Designing a minibinder against an ArsR family regulator

The target is a DNA-binding transcriptional ArsR family regulator from Erysipelotrichales.

Target sequence: MQMSFPHIHGHQDDEILDHIANIDDFQIVAKRFDLLSDTTRLKIFWILCHREKCVLELSKMMQITSAAISHHLKALKEAGLILARREKKEVYYQVAESKETKFLHDMIEDLLNIACPGETEQ

Starting binder: NNLSEEDLRIQEKVVKLLESKLDELVEYFKEEGMSEEFIEATKAIGNFFIEKVKEAKTKEEIFTYALGFAAGMLAMLQLARKLQ

Modelled complex:
Amino acid sequence: MQMSFPHIHGHQDDEILDHIANIDDFQIVAKRFDLLSDTTRLKIFWILCHREKCVLELSKMMQITSAAISHHLKALKEAGLILARREKKEVYYQVAESKETKFLHDMIEDLLNIACPGETEQ
Amino acid sequence: NNLSEEDLRIQEKVVKLLESKLDELVEYFKEEGMSEEFIEATKAIGNFFIEKVKEAKTKEEIFTYALGFAAGMLAMLQLARKLQ
């Protein structure tokens, strides 16, 4: 079961502010900035939005070691942006379908189109 | 103050993009029934980064603040899910 919080509308706005001020919430915010600050990790996420891949495939595509790929995948998985599934002897990674991942994918594509027209055609 | 003509066009495009994304998220949160305080927090965070993009002096700053916007909006999306 996915964790769900009670419906909070109207008179529970003070709870939202308390939640934001919690030390763990600041760590969540900081982790999001850190997550998005790495070019290689962003490209890995973008690739996975289009097609699932295993570590070896990503290593070849990104021309970095499998250990470095696994490091980036761990960060993306811990953030809930990707999922792993096992198929036979391989582990495949794919984007987790959510409002968050759709927003991020669209943002990346739109920014790339502004910065480097044509490079999002893959 | 070192923005080239091309970088100024990039800056304008990024500002318009972020303003559009903020409007979309605000409408989404209204449809999801989030409080006025949550909506105003979303706008405050989004507009903070939009103003930083407008004040940017280099191309690197433009995209750094755009990523800041994305990070802030992802945080609000996660909080909204936890509150639902």

All structures and binding effects described here are computed predictions, not experimental measurements.

The first design, E19Q+L79K, is predicted to boost binding greatly. Position 79, on the binder's third helix, trades a hydrophobic contact with target I20 for a salt bridge to target D25, and the pose shifts. Position 19, on the first helix, has no lasting target contact in either form. The new charge pair is the likelier cause, though neither change is tested alone. This becomes the baseline.

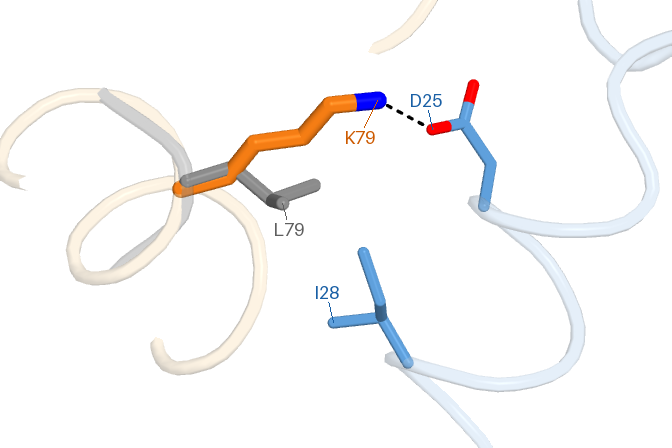
L79K near target D25 and I28, with the old binder overlaid on the new pose; old side chains are gray, new ones orange and target residues blue. Dashes in these pictures mark polar contacts in a single prediction; the discussion ignores those that don't recur across predictions.

L67H scores level with the baseline. On the third helix, leucine lies against target L36 and S37, whereas histidine keeps only L36. The site seems to tolerate a more polar ring without profiting from it, and leucine stays.

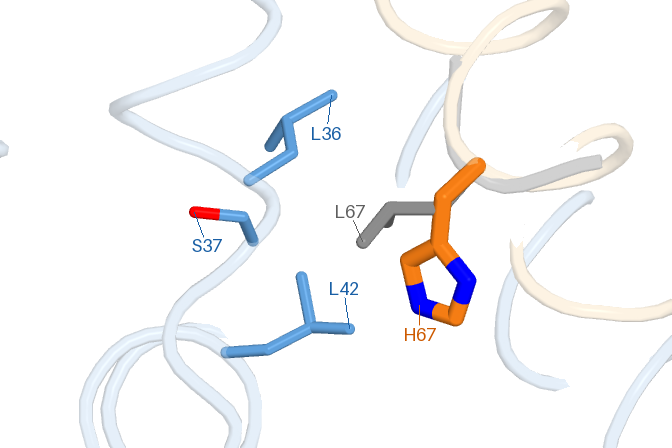
L67H with target L36, S37 and L42.

With T64V+G72F, predicted binding is much weaker. Both sit on the third helix. Valine only grazes target F33, as threonine did, while F72 reaches target V29 where glycine made no stable contact. However, binder A75 loses V29, and binder L18 and F69 lose target M107. The added ring may wedge the surfaces apart, and the pair is dropped.

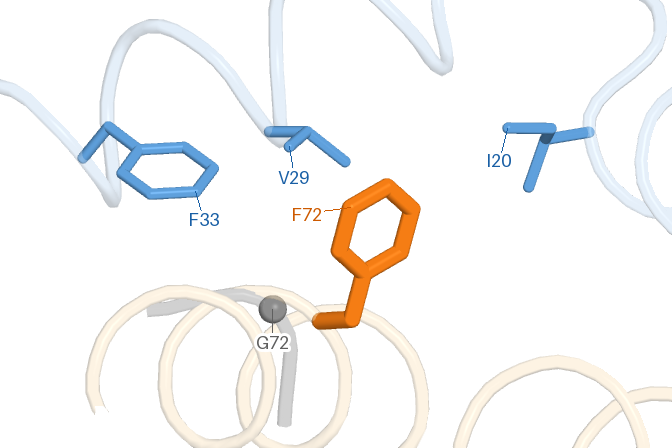
G72F with target I20, V29 and F33.

A44V+E51D, on the second helix, is predicted to be harmless but no help. Alanine brushes target I8 and I20, and valine settles more firmly against I8 and I16. Position 51 stays clear of the target. The extra hydrophobic contact apparently adds little, so the baseline stands.

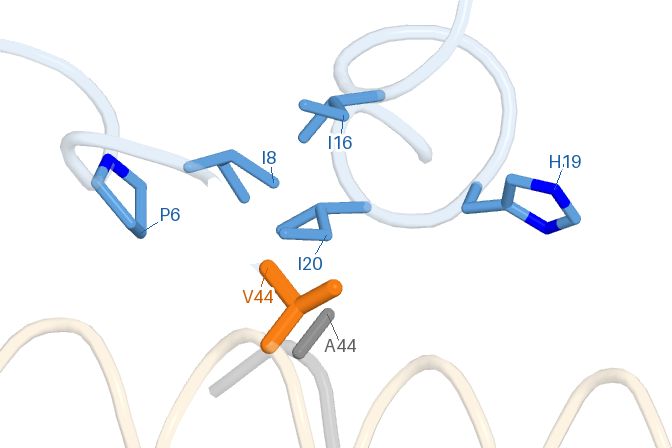
A44V with target P6, I8, I16, H19 and I20.

L25V+T64F+A71G outperforms the baseline in silico. On the first helix, V25 keeps the leucine's contact with target F103, which binder K21 now also reaches. F64 rests against target F33, which threonine hardly met, while glycine at 71 retreats from target R32 and F33. Binder L67 moves from target L36 to L42. An aromatic pairing at F33, with room made nearby, is a plausible explanation, but the credit cannot be divided. All three changes carry forward.

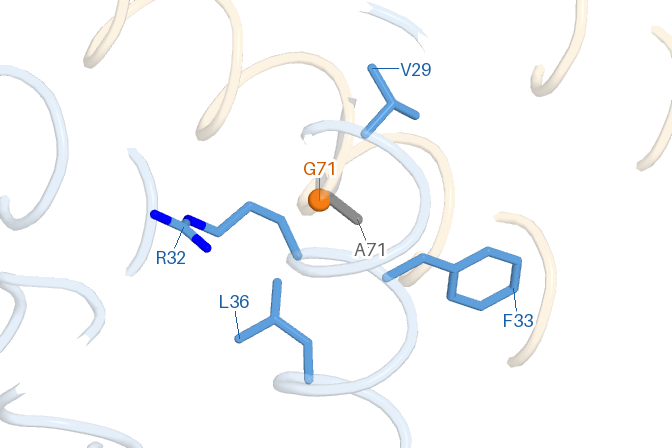
A71G with target V29, R32, F33 and L36.

G71Q+L74Q+K79I is predicted to diminish binding sharply. Q71 fills the space over target F33 and L36 and hydrogen-bonds to their backbone. But Q74 gives up the leucine's contacts with target R32 and L81, keeping E100 and adding L104, and I79 cannot form the salt bridge to target D25. The pose shifts, and binder Q78 loses its hydrogen bond to the backbone of target A79. The new bonds apparently cannot offset these losses, and the set is discarded.

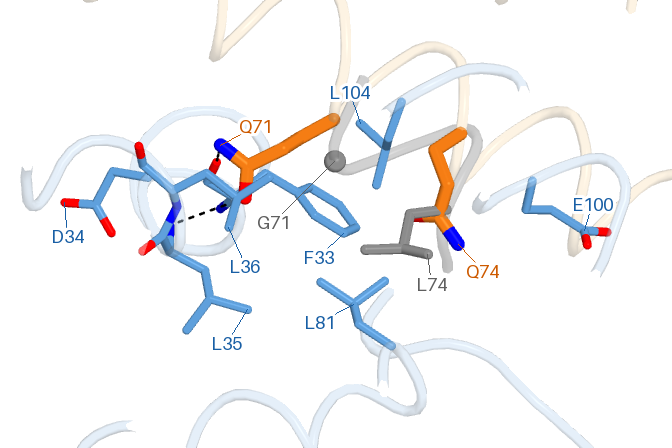
L74Q and G71Q with target F33, D34, L35, L36, L81, E100 and L104.

K13Y, on the first helix, scores below the baseline. Tyrosine lies against target I114 just as lysine does, and binder A70 even gains a contact with target M107. The contacts do not explain the decline, and lysine remains.

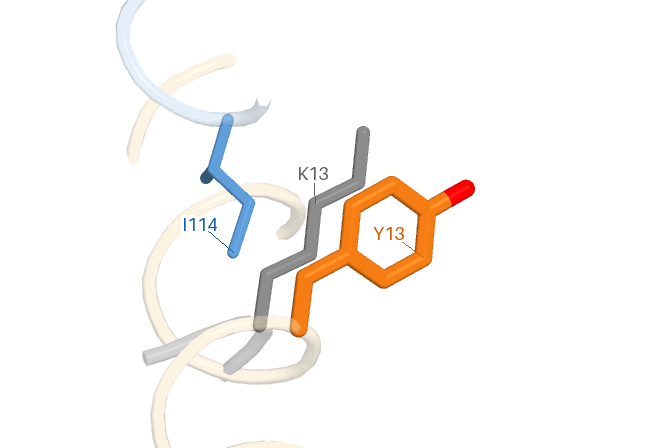
K13Y with target I114.

L67I is predicted to be helpful. The baseline leucine leans on target L42, whereas isoleucine meets target L36. Since histidine also reached L36 without benefit, albeit in an earlier background, the gain probably reflects how the branched hydrophobic side chain fits there. This design is the new baseline.

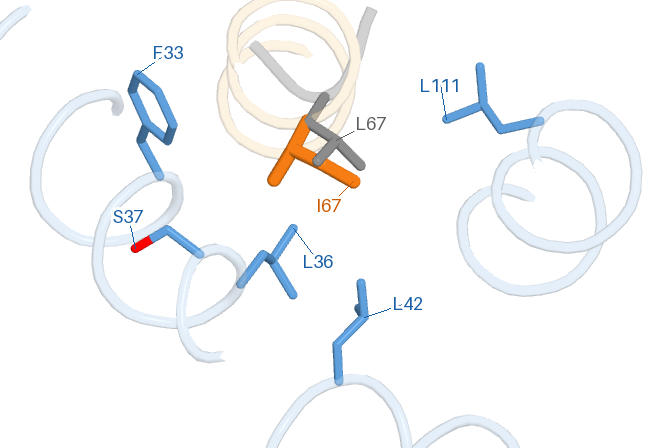
L67I with target F33, L36, S37, L42 and L111.

E37A leaves predicted binding essentially unchanged. Neither side chain at this second-helix position holds a contact with the target, so removing the charge presumably matters little. The change is not kept.

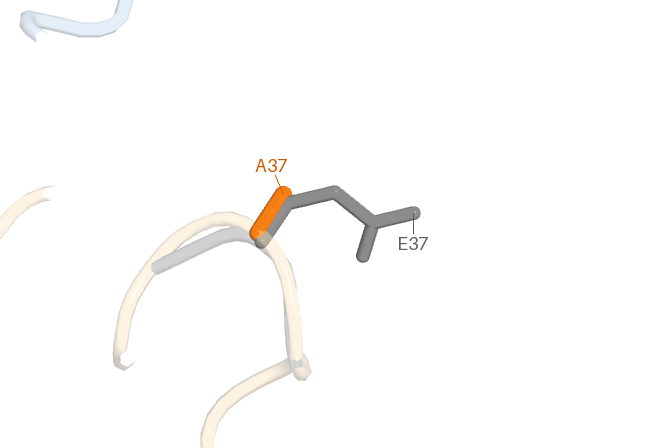
E37A, with the old binder overlaid on the new pose and no target residue near enough to draw.

Y28W+F63I+G68V underperforms badly in silico. On the first helix, W28 preserves the tyrosine's contact with target K99. On the third, F63 covers target L111 and A115, but the smaller isoleucine only skims A115. V68 presses on target F33, which glycine scarcely reached, while binder F49 loses F33 and binder F69 loses target M107. Thinner coverage at one site and crowding at another could both contribute. The baseline holds.

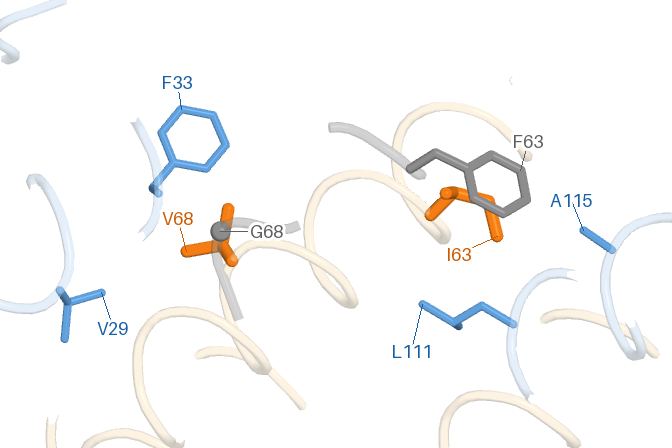
F63I and G68V with target V29, F33, L111 and A115.

L18I+K21S+F63W is predicted to be very harmful. W63 keeps target L111 and A115 and adds I114. On the first helix, though, I18 largely withdraws from target M107, and the short S21 loses the salt bridge to target D110 along with most of its hold on F103 and M107. Those losses are the likelier culprits, although tryptophan may also fit poorly. None of the changes is kept.

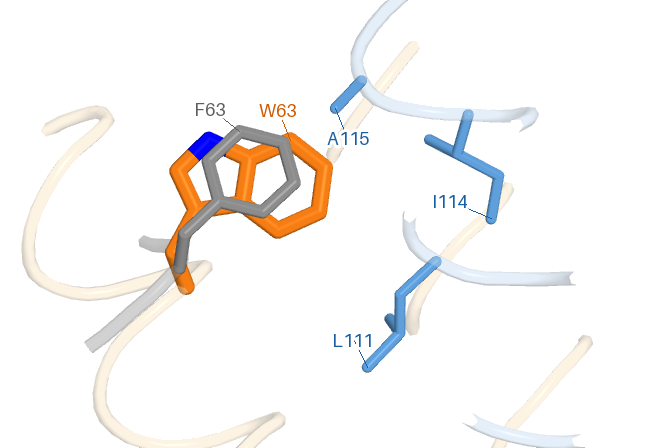
F63W with target L111, I114 and A115.

K13Q makes no real difference to predicted binding. Glutamine lies along target I114 as lysine does, which suggests that this contact needs no positive charge and may suit a flexible chain better than the tyrosine ring. The baseline keeps lysine.

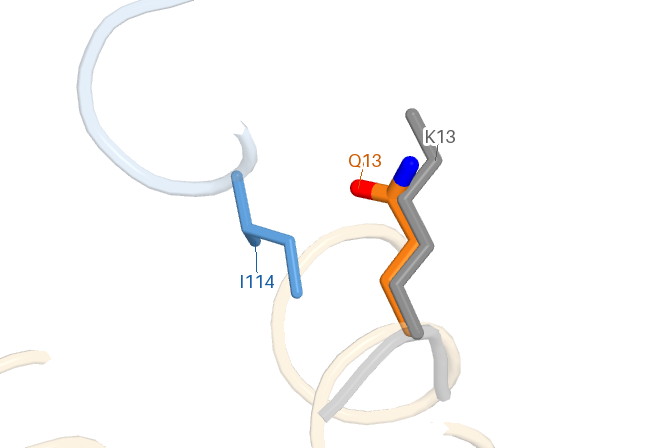
K13Q with target I114.

Y28F+F69W+G71N scores far below the baseline. Beforehand, binder Y28 meets target K99, F69 meets M107, and G71 sits lightly against R32, F33 and L36. Afterwards the binder cannot be placed reliably, so its new contacts are unknown. Added bulk at 69 and 71 may obstruct the fit, but that is conjecture. The design is set aside.

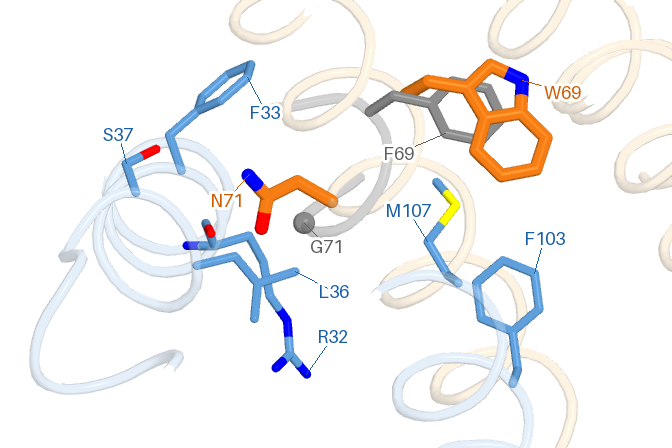
G71N and F69W with target R32, F33, L36, S37, F103 and M107.

R81Q weakens predicted binding substantially. Near the end of the third helix, arginine lies along target E100 and forms a salt bridge with it, whereas the shorter, neutral glutamine hardly reaches it. Binder Q78 also loses its hydrogen bond to the backbone of target A79. The cost may come from this wider loosening and not just the missing charge. Arginine stays.

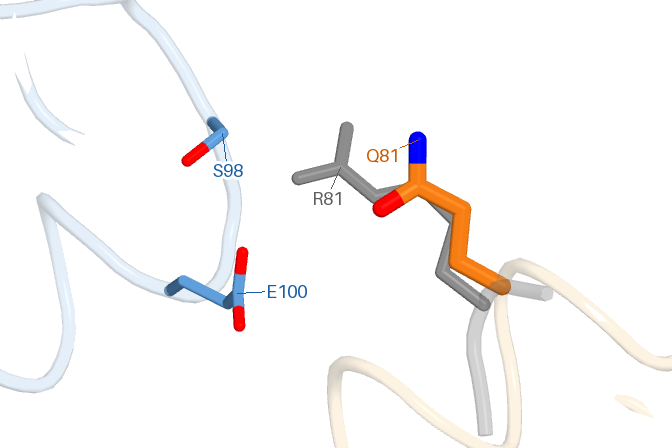
R81Q with target S98 and E100.

A75L+L77I, both on the third helix, is predicted to diminish binding markedly. Alanine nestles against target I28, V29 and R32, and the larger leucine loses R32. I77 keeps target E100 and F103 and adds K99. Around them, binder I45 loses target V29, binder L74 loses target L81, and the Q78 bond to target A79 disappears again. Leucine may be too large for the alanine's niche, though its effect is not isolated. Both changes are dropped.

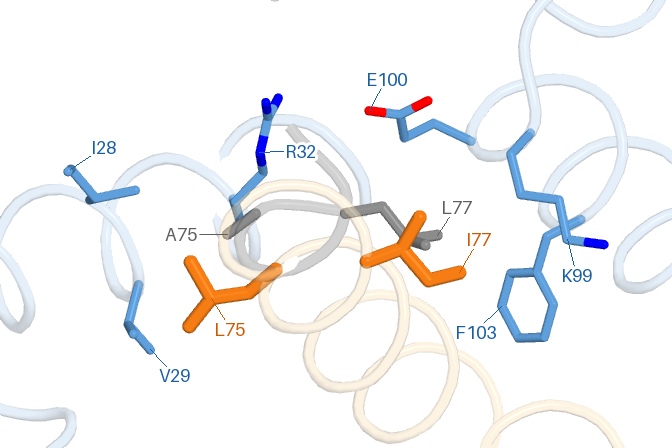
L77I and A75L with target I28, V29, R32, K99, E100 and F103.

K13M+E37T+R81V performs about as well as the baseline in silico. M13 retains target I114, T37 gains a contact with target H19, and V81 gives up the salt bridge to target E100. Unlike with R81Q, the Q78 backbone bond survives. Either the other changes compensate or valine is less disruptive than glutamine, so the salt bridge is not indispensable. The baseline is unchanged.

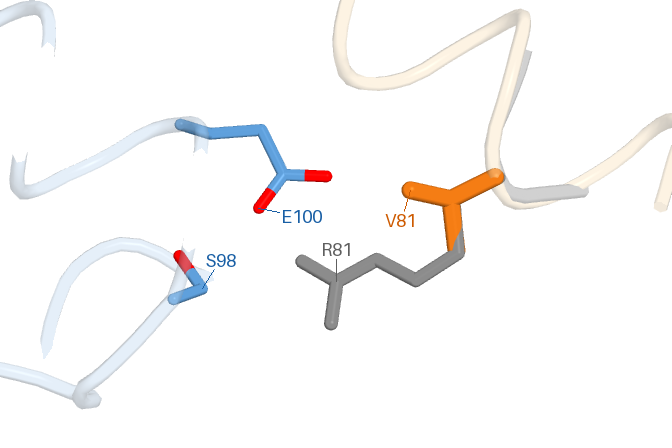
R81V with target S98 and E100.

The best design overall carries E19Q+L25V+T64F+L67I+A71G+L79K. Its interface is modelled with confidence, and its predicted binding is far stronger than that of the starting binder.

Final binder: NNLSEEDLRIQEKVVKLLQSKLDEVVEYFKEEGMSEEFIEATKAIGNFFIEKVKEAKTKEEIFFYAIGFAGGMLAMLQKARKLQ

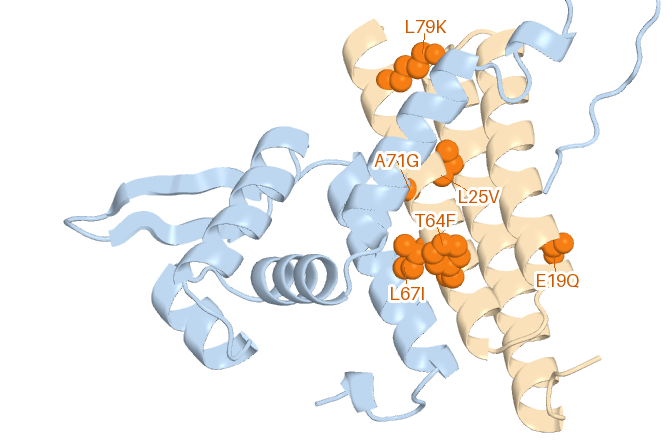
The final complex, with the target pale blue, the binder pale orange and side chains that differ from the start as orange spheres.

Against this target, the predictions favor hydrophobic coverage of two helical surfaces. Target F103, M107, L111 and I114 are met by binder V14, L17, L18, V25, F63, F69, M73 and L77. Around target V29, F33 and L36, the favored arrangement is aromatic rings at binder 49 and 64, isoleucine at 67, and small residues at 68, 71, 72 and 75. Every design that enlarges one of those small residues scores much lower, though always alongside other changes.

The predictions also favor long, positively charged binder side chains opposite the target's acids: K79 for D25, K21 for D110 and, less strictly, R81 for E100. Binder L74 and the Q78 hydrogen bond to the backbone of target A79 look worth preserving. Binder positions 37, 44 and 51 appear tolerant, while tyrosine at 13 and glutamine at 81 are best avoided. Above all, avoid bulk that gains a local contact at the expense of established ones.